Substitutions in a minibinder against a DUF5655 domain

The starting design is a 64-residue minibinder modelled against a DUF5655 domain-containing protein from Betaproteobacteria.

Target: MVFASDQNKSSEYQALLRCFVSYADKTEIIETIAHERGYEVKPTDIGGRFTFKAVMIGTSTKINHISLYAYFQATPKDLPIHEAIYRGPFAPSQIPVLITPYNHLYAGEVERELKYHCELSKVKK

Starting binder: GNYAGNLPKTKAGAIEMMFHMLAHEYGMQDPDDDYEEVFSPEELEEIRQEAREDEAELMALLAA

Backbone model:
Amino acid sequence: MVFASDQNKSSEYQALLRCFVSYADKTEIIETIAHERGYEVKPTDIGGRFTFKAVMIGTSTKINHISLYAYFQATPKDLPIHEAIYRGPFAPSQIPVLITPYNHLYAGEVERELKYHCELSKVKK
Amino acid sequence: GNYAGNLPKTKAGAIEMMFHMLAHEYGMQDPDDDYEEVFSPEELEEIRQEAREDEAELMALLAA
């Protein structure tokens, strides 16, 4: 007789990182799942002033780390202004959990304020 | 462990953070890797020079 106590395994679910990134009172929602290689993702434009990039390295069942990057937009290249790296432990659940503080990033003057926070959850594939 | 930081206020600290971010852009996939295992000494100096230039450009833009 086979004991089936593990029917709700994580194989039906995957980790989801959701970041809420705001500039000038407009919020962009940036979502990513775990990838074994994810650093090639292009940063997302935030209000024409910043870019933001969220990287989650791992598999659907195990998160290795999360890296979050913010840049100030400039020509010919955007300039790095913020880095956050989280190595765990991670416990994604169906209820989203805040994994960052509520960040306030400034590019000089107070009017150039990027705000963000990120939540980690577990969602059906 | 975990690391999170805004651009450090010191010039040297800012360059160090920018260097770390650039290393990932150029192919370092694990934040715990030793730079010398991934890059040649010549490549490392190129990335460090780019970090110095980025810091200078950012400071110039913020002062404007």

The binder's N-terminal loop runs along the target strand from Ile81 to Arg87, making backbone hydrogen bonds. Helix 1 sets Met17, Met18 and Met21 against a target surface formed by Tyr69, Tyr71 and Pro80 to Glu83. In the following loop, Asp32 forms a salt bridge with target Arg87. Helix 2 pairs Glu50 and Asp54 with target Lys77 and lays leucines over target Phe72, Leu79 and Ile81. All structures and binding effects described here are computed, not measured.

Round 1. D32N with L58M lowers predicted affinity. Asn32 still touches target Arg87 but lacks the charge for a salt bridge. On helix 2, Leu58 contacts target Phe72, Leu79 and Ile81, whereas the unbranched Met58 keeps only Leu79. Either loss could be responsible, and the starting design remains the running best.

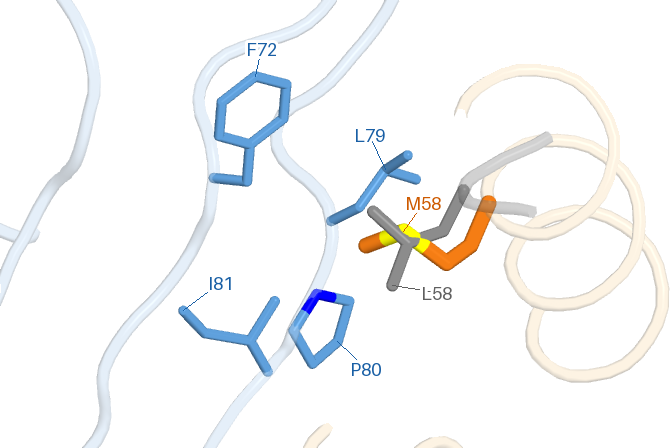
L58M beside target Phe72, Leu79, Pro80 and Ile81, with the old side chain gray, the new one orange and target residues blue. These views use one predicted model apiece and draw its polar contacts as dashes; the discussion ignores those that don't recur across predictions.

Round 2. G1E leaves predicted affinity about the same. The binder's first residue hydrogen bonds to target Arg87 through its backbone, which glycine and glutamate do alike. The added carboxylate forms no salt bridge, and the substitution is not kept.

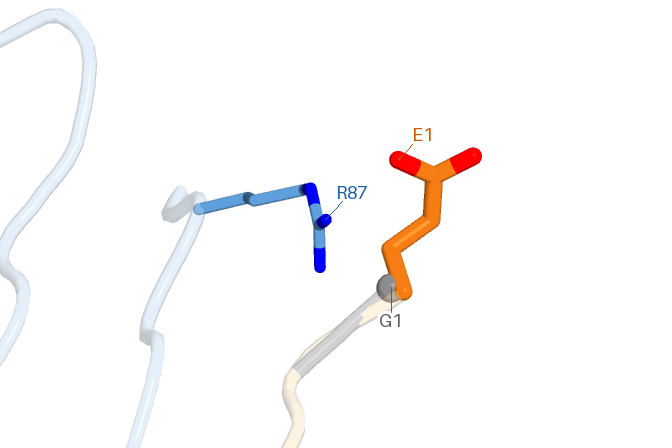
G1E beside target Arg87.

Round 3. With D32N and E50F, predicted affinity is much lower. The complex cannot be modelled reliably, so the new contacts are unknown. The pair removes the acids that bridge to target Arg87 and Lys77, and losing charge pairing at both sites is a plausible cause.

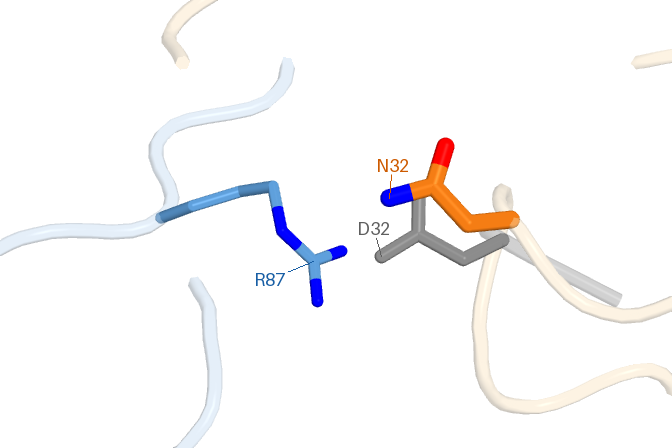
D32N beside target Arg87.

Round 4. P31F gives lower predicted affinity. Pro31, in the loop between the binder's helices, rests against target His65, Ile85 and Arg87. Phenylalanine loses His65 despite its size, and binder Met21 loses target His82. Proline's compact ring and restricted backbone probably suit this loop better.

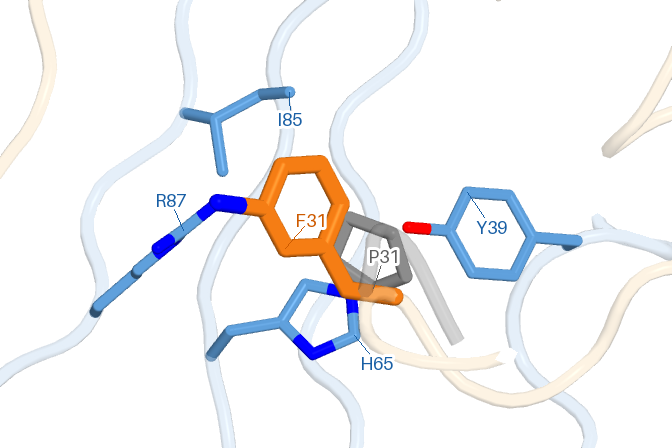
P31F among target Tyr39, His65, Ile85 and Arg87.

Round 5. E25L and E57D together make little difference to predicted affinity. Leu25 on helix 1 gives up glutamate's hydrogen bond to target Tyr71 and only grazes Tyr39 and Glu40. The shorter Asp57 still reaches target Leu79. The hydrogen bond appears dispensable in this pairing, but neither substitution is kept.

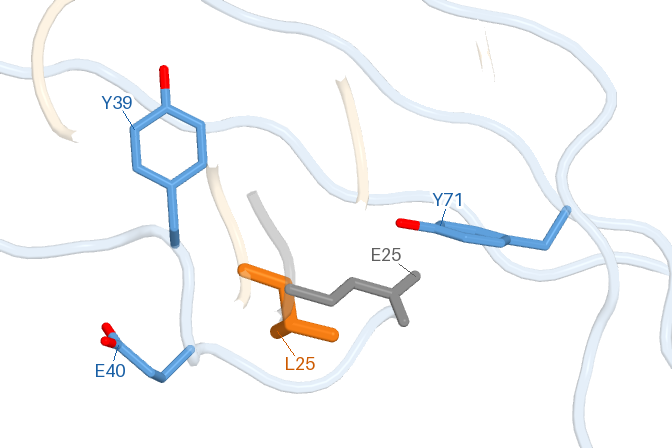
E25L near target Tyr39, Glu40 and Tyr71.

Round 6. The combination N2K, E25I, P31L and D54Q sharply lowers predicted affinity and leaves the binder's placement uncertain. It replaces side chains that contact target Tyr86, Tyr71, Ile85 and Lys77, respectively. The loss of Pro31 or of the Asp54 salt bridge may contribute, but the effects cannot be separated.

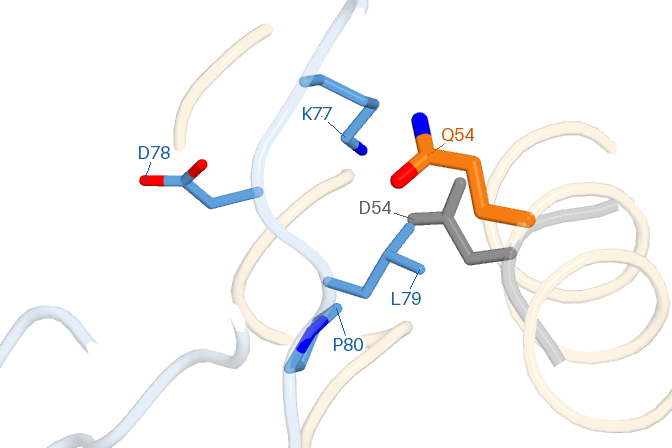
D54Q, laid onto the earlier design's pose, near target Lys77, Asp78, Leu79 and Pro80.

Round 7. For N2Y with L62E, predicted affinity is far lower, and no dependable complex emerges. Tyrosine replaces the small amide that hydrogen bonds to the backbone of target Arg87. Glutamate puts a charge where Leu62, near the end of helix 2, meets target Ala107 and Gly108. Either could disturb the fit.

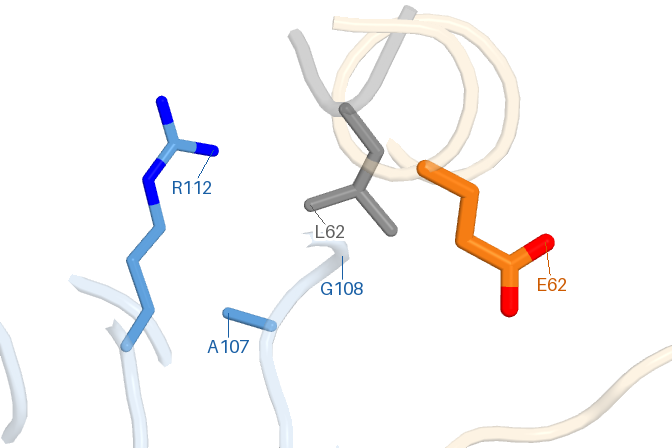
L62E, laid onto the earlier design's pose, near target Ala107, Gly108 and Arg112.

Round 8. M17Y, Q29W, E50W and D54I lower predicted affinity. Tyr17 adds hydrogen bonds to the backbone of target His82 and Glu83. Trp29 lies against target Glu36, Arg37, Tyr39 and Ile57, in a region that glutamine only skims. Trp50 and Ile54, however, touch target Lys77 without pairing with its charge. The lost salt bridges may outweigh the added contacts.

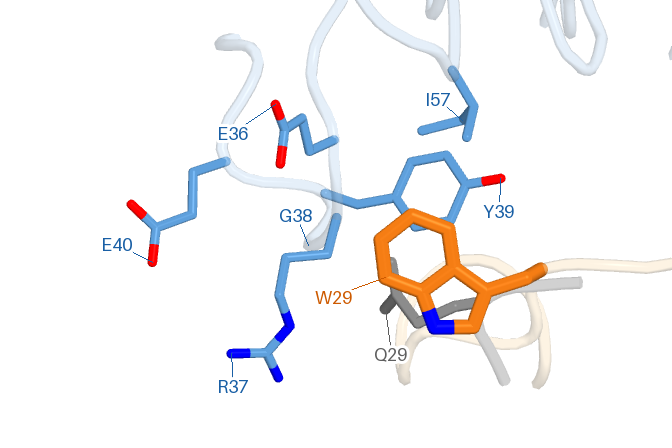
Q29W among target Glu36 to Glu40 and Ile57.

Round 9. N2Y, A4I, L22N and L62V result in much lower predicted affinity, with no trustworthy binding position. The binder's N-terminal loop gains bulk beside target Tyr86 and Ala84, helix 1 loses a leucine with little target contact, and position 62 shrinks beside target Ala107. N2Y is shared with round 7, which makes it suspect, though it is not tested alone.

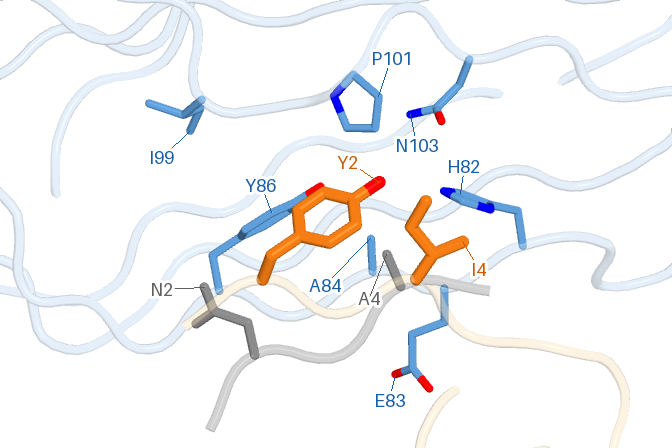
N2Y and A4I near target His82, Glu83, Ala84 and Tyr86.

Round 10. Q29E raises predicted affinity. Where glutamine makes only glancing contact, Glu29 settles against target Arg37, Gly38 and Tyr39 and hydrogen bonds to the backbone of the latter two. A carboxylate is a strong acceptor for backbone NH groups, which may explain the gain. Binder His24 also gains a hydrogen bond to target Lys53 and contact with Tyr69, while binder His20 leaves target Glu83. This variant becomes the running best.

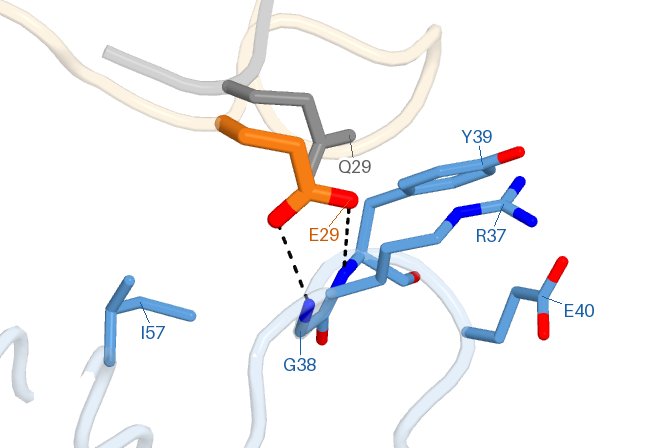
Q29E beside target Arg37, Gly38, Tyr39 and Glu40.

Round 11. With N2E and G5A, predicted affinity is higher. In the round 10 design, Asn2 and Gly5 already have only faint target contact. Glu2 now lies against target Tyr106, while Ala5 has no persistent partner. Binder Asn6 gains a hydrogen bond to the backbone of target Ile81 and contact with Leu105, and binder His20 regains its bond to target Glu83. The benefit seems to come from repositioning the N-terminal loop. Both substitutions enter the running best.

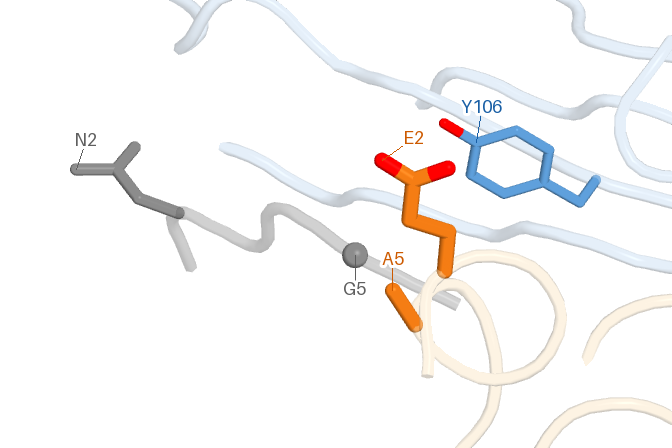
N2E and G5A near target Tyr106, with the old binder laid onto the new pose.

Round 12. H24E alone makes predicted affinity much lower, and the binder's position becomes unreliable. His24 on helix 1 hydrogen bonds to target Lys53 and rests on Tyr69. Glutamate could in principle pair with the lysine, but it lacks the ring and brings negative charge near target Glu83. The site appears to favor histidine's flat, polar ring.

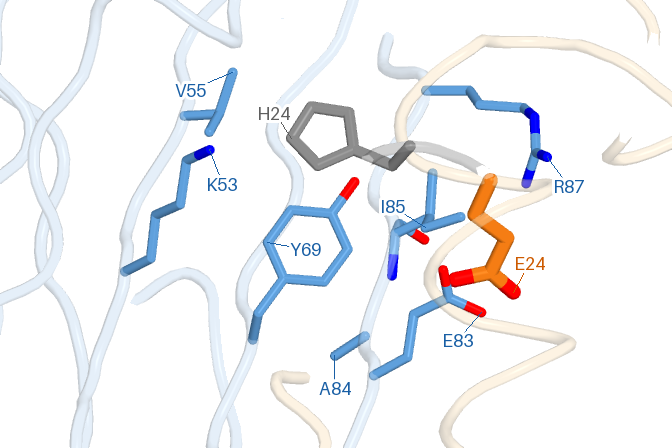
H24E, laid onto the earlier design's pose, near target Lys53, Val55, Tyr69 and Glu83.

Round 13. D54N lowers predicted affinity. The amide keeps target Leu79 and Pro80 but loses Lys77 and its salt bridge, so the charge appears useful in this design. The binder's N-terminus also moves back toward target Tyr86 and Arg87, and Asn6 loses target Ile81, Leu105 and Tyr106. The local contacts do not explain that distant shift.

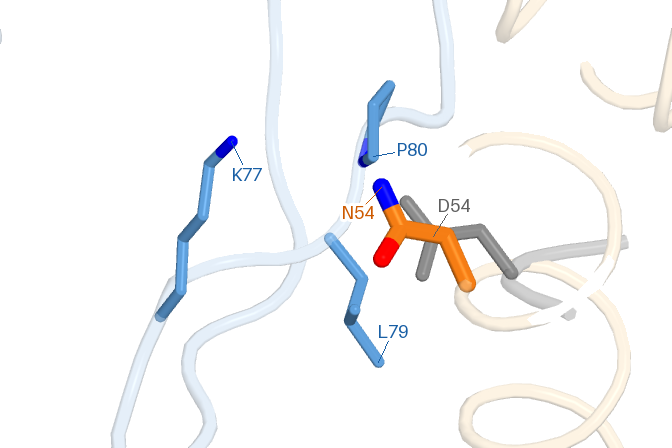
D54N beside target Lys77, Leu79 and Pro80.

Round 14. The reversion E2N gives lower predicted affinity. Asn2 leaves target Tyr106 for Tyr86 and the Arg87 backbone, and binder Tyr3 pairs with target Ile85, as at the start. Binder Asn6 again loses its anchoring contacts. Because Ala5 is retained, this round isolates a benefit of Glu2, probably through the loop position it favors.

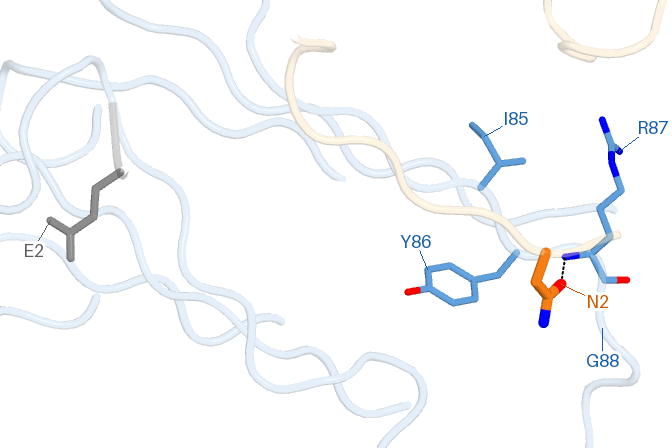
E2N near target Ile85, Tyr86, Arg87 and Gly88, with the old binder laid onto the new pose.

Round 15. Y3F with L58I reduces predicted affinity by a large margin. Tyr3 only brushes target Tyr106, whereas Phe3 lies along target Glu83 and Ile85, and binder Asn6 once more loses its partners. Ile58 keeps target Leu79 but not Ile81, as with methionine in round 1. Leucine's shape may fit this patch best, although neither replacement at position 58 is tested alone.

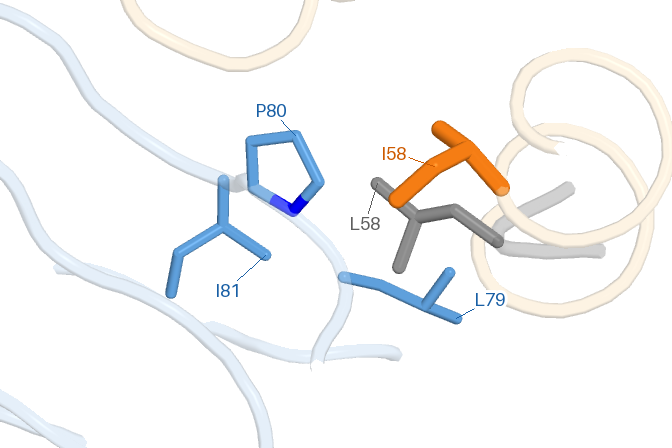
L58I beside target Leu79, Pro80 and Ile81.

Round 16. Y3E, A4Q, D54N and E57R together give higher predicted affinity. Glu3 has no lasting target contact, while Gln4, unlike alanine, reaches target Tyr106. Asn54 again gives up the salt bridge to target Lys77. Arg57 keeps target Leu79 and adds hydrogen bonds to the backbone of Thr75 and Lys77, a natural role for a long side chain rich in donors. Since D54N alone is unfavorable, the other substitutions presumably offset it or change its effect. All four enter the running best.

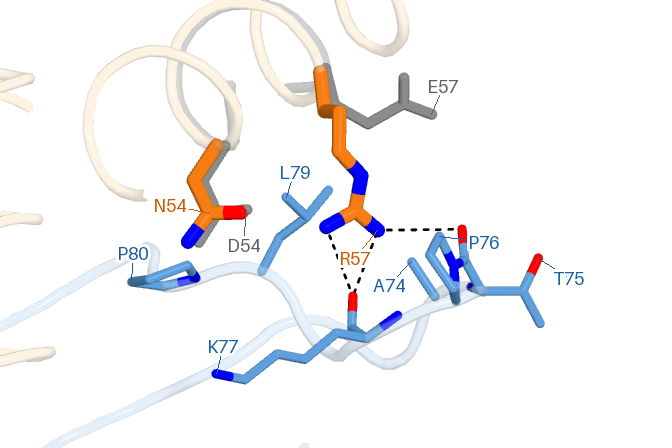
D54N and E57R beside target Ala74 to Lys77, Leu79 and Pro80.

Round 17. After L7N and H24E, predicted affinity is far lower, with no credible model of the complex. The pair removes the leucine that sits on target Ile81 and the histidine that engages target Lys53 and Tyr69. H24E alone has a similar effect in round 12, so this says little about position 7.

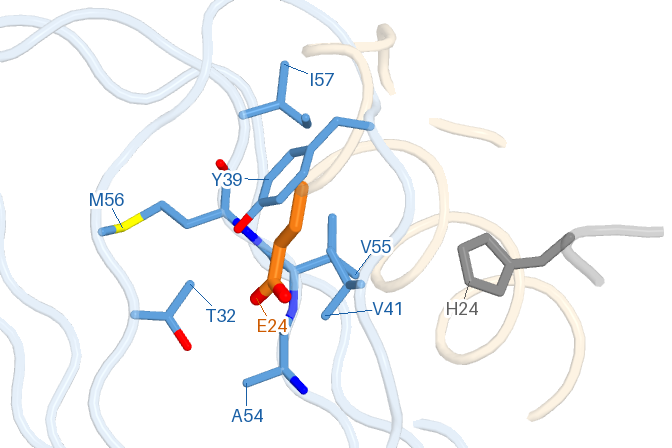
H24E, laid onto the earlier design's pose, with target Tyr39, Val41, Val55 and Ile57.

Round 18. G1E with L7N gives much lower predicted affinity, and the binding position is again unresolved. Gly1 has no stable target contact here, and G1E is neutral in the starting design. L7N is therefore the likelier cause, since it puts a polar amide against hydrophobic target Ile81.

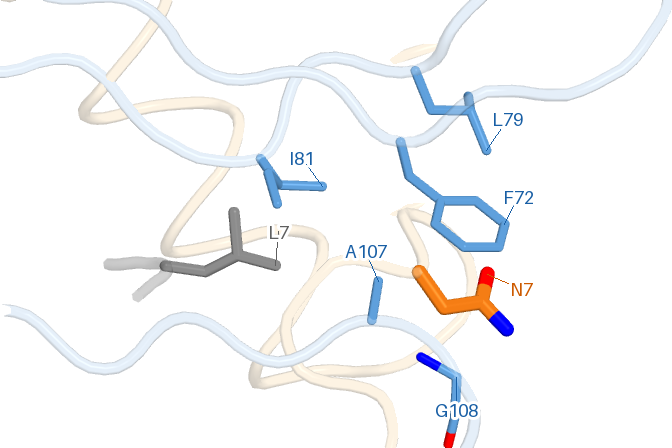
L7N, laid onto the earlier design's pose, near target Phe72, Leu79, Ile81 and Ala107.

The best design overall is that of round 16, carrying N2E, Y3E, A4Q, G5A, Q29E, D54N and E57R. Its predicted affinity is much higher than that of the starting design, and its interface is modelled with confidence.

Final binder: GEEQANLPKTKAGAIEMMFHMLAHEYGMEDPDDDYEEVFSPEELEEIRQEARENEARLMALLAA

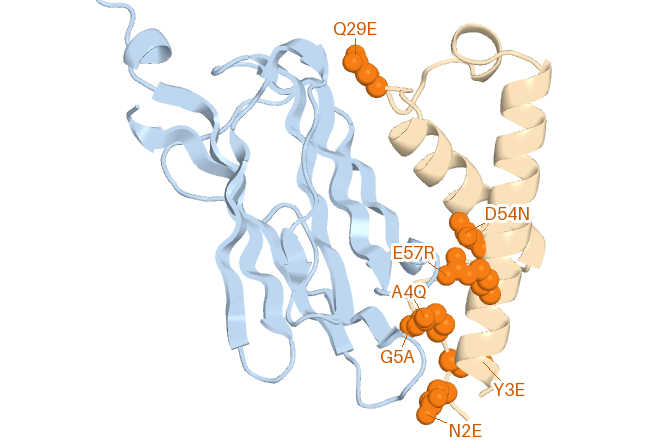
The final complex, with the target pale blue, the binder pale orange and side chains that differ from the start as orange spheres.

On this target, the predictions favor a hydrophobic center with polar contacts around it. Binder Leu7, Leu58 and Leu61 cover target Ile81, Leu79 and Phe72, while Met17, Met18 and Met21 cover the surface from Pro80 to Glu83 and the neighboring Tyr69 and Tyr71. Around this center, the models prefer histidine at binder position 24 for target Lys53 and Tyr69, glutamate at 29 beside target Gly38, and proline at 31 against target His65 and Ile85. The best design also pairs Glu25 and Glu50 with target Lys77 and Asp32 with target Arg87, and uses Arg57 to donate hydrogen bonds to the target's loop backbone. At the N-terminus, glutamate at position 2 is favored, apparently because it helps Asn6 bond to the backbone of target Ile81 and Tyr106.

The clearest changes to avoid, according to the predictions, are glutamate at binder position 24, phenylalanine at 31, a return to asparagine at 2 and removal of the charge at 54 on its own. With less certainty, the predictions also disfavor a polar residue at 7, methionine or isoleucine at 58, tyrosine at 2 and loss of the acids at 32 and 50.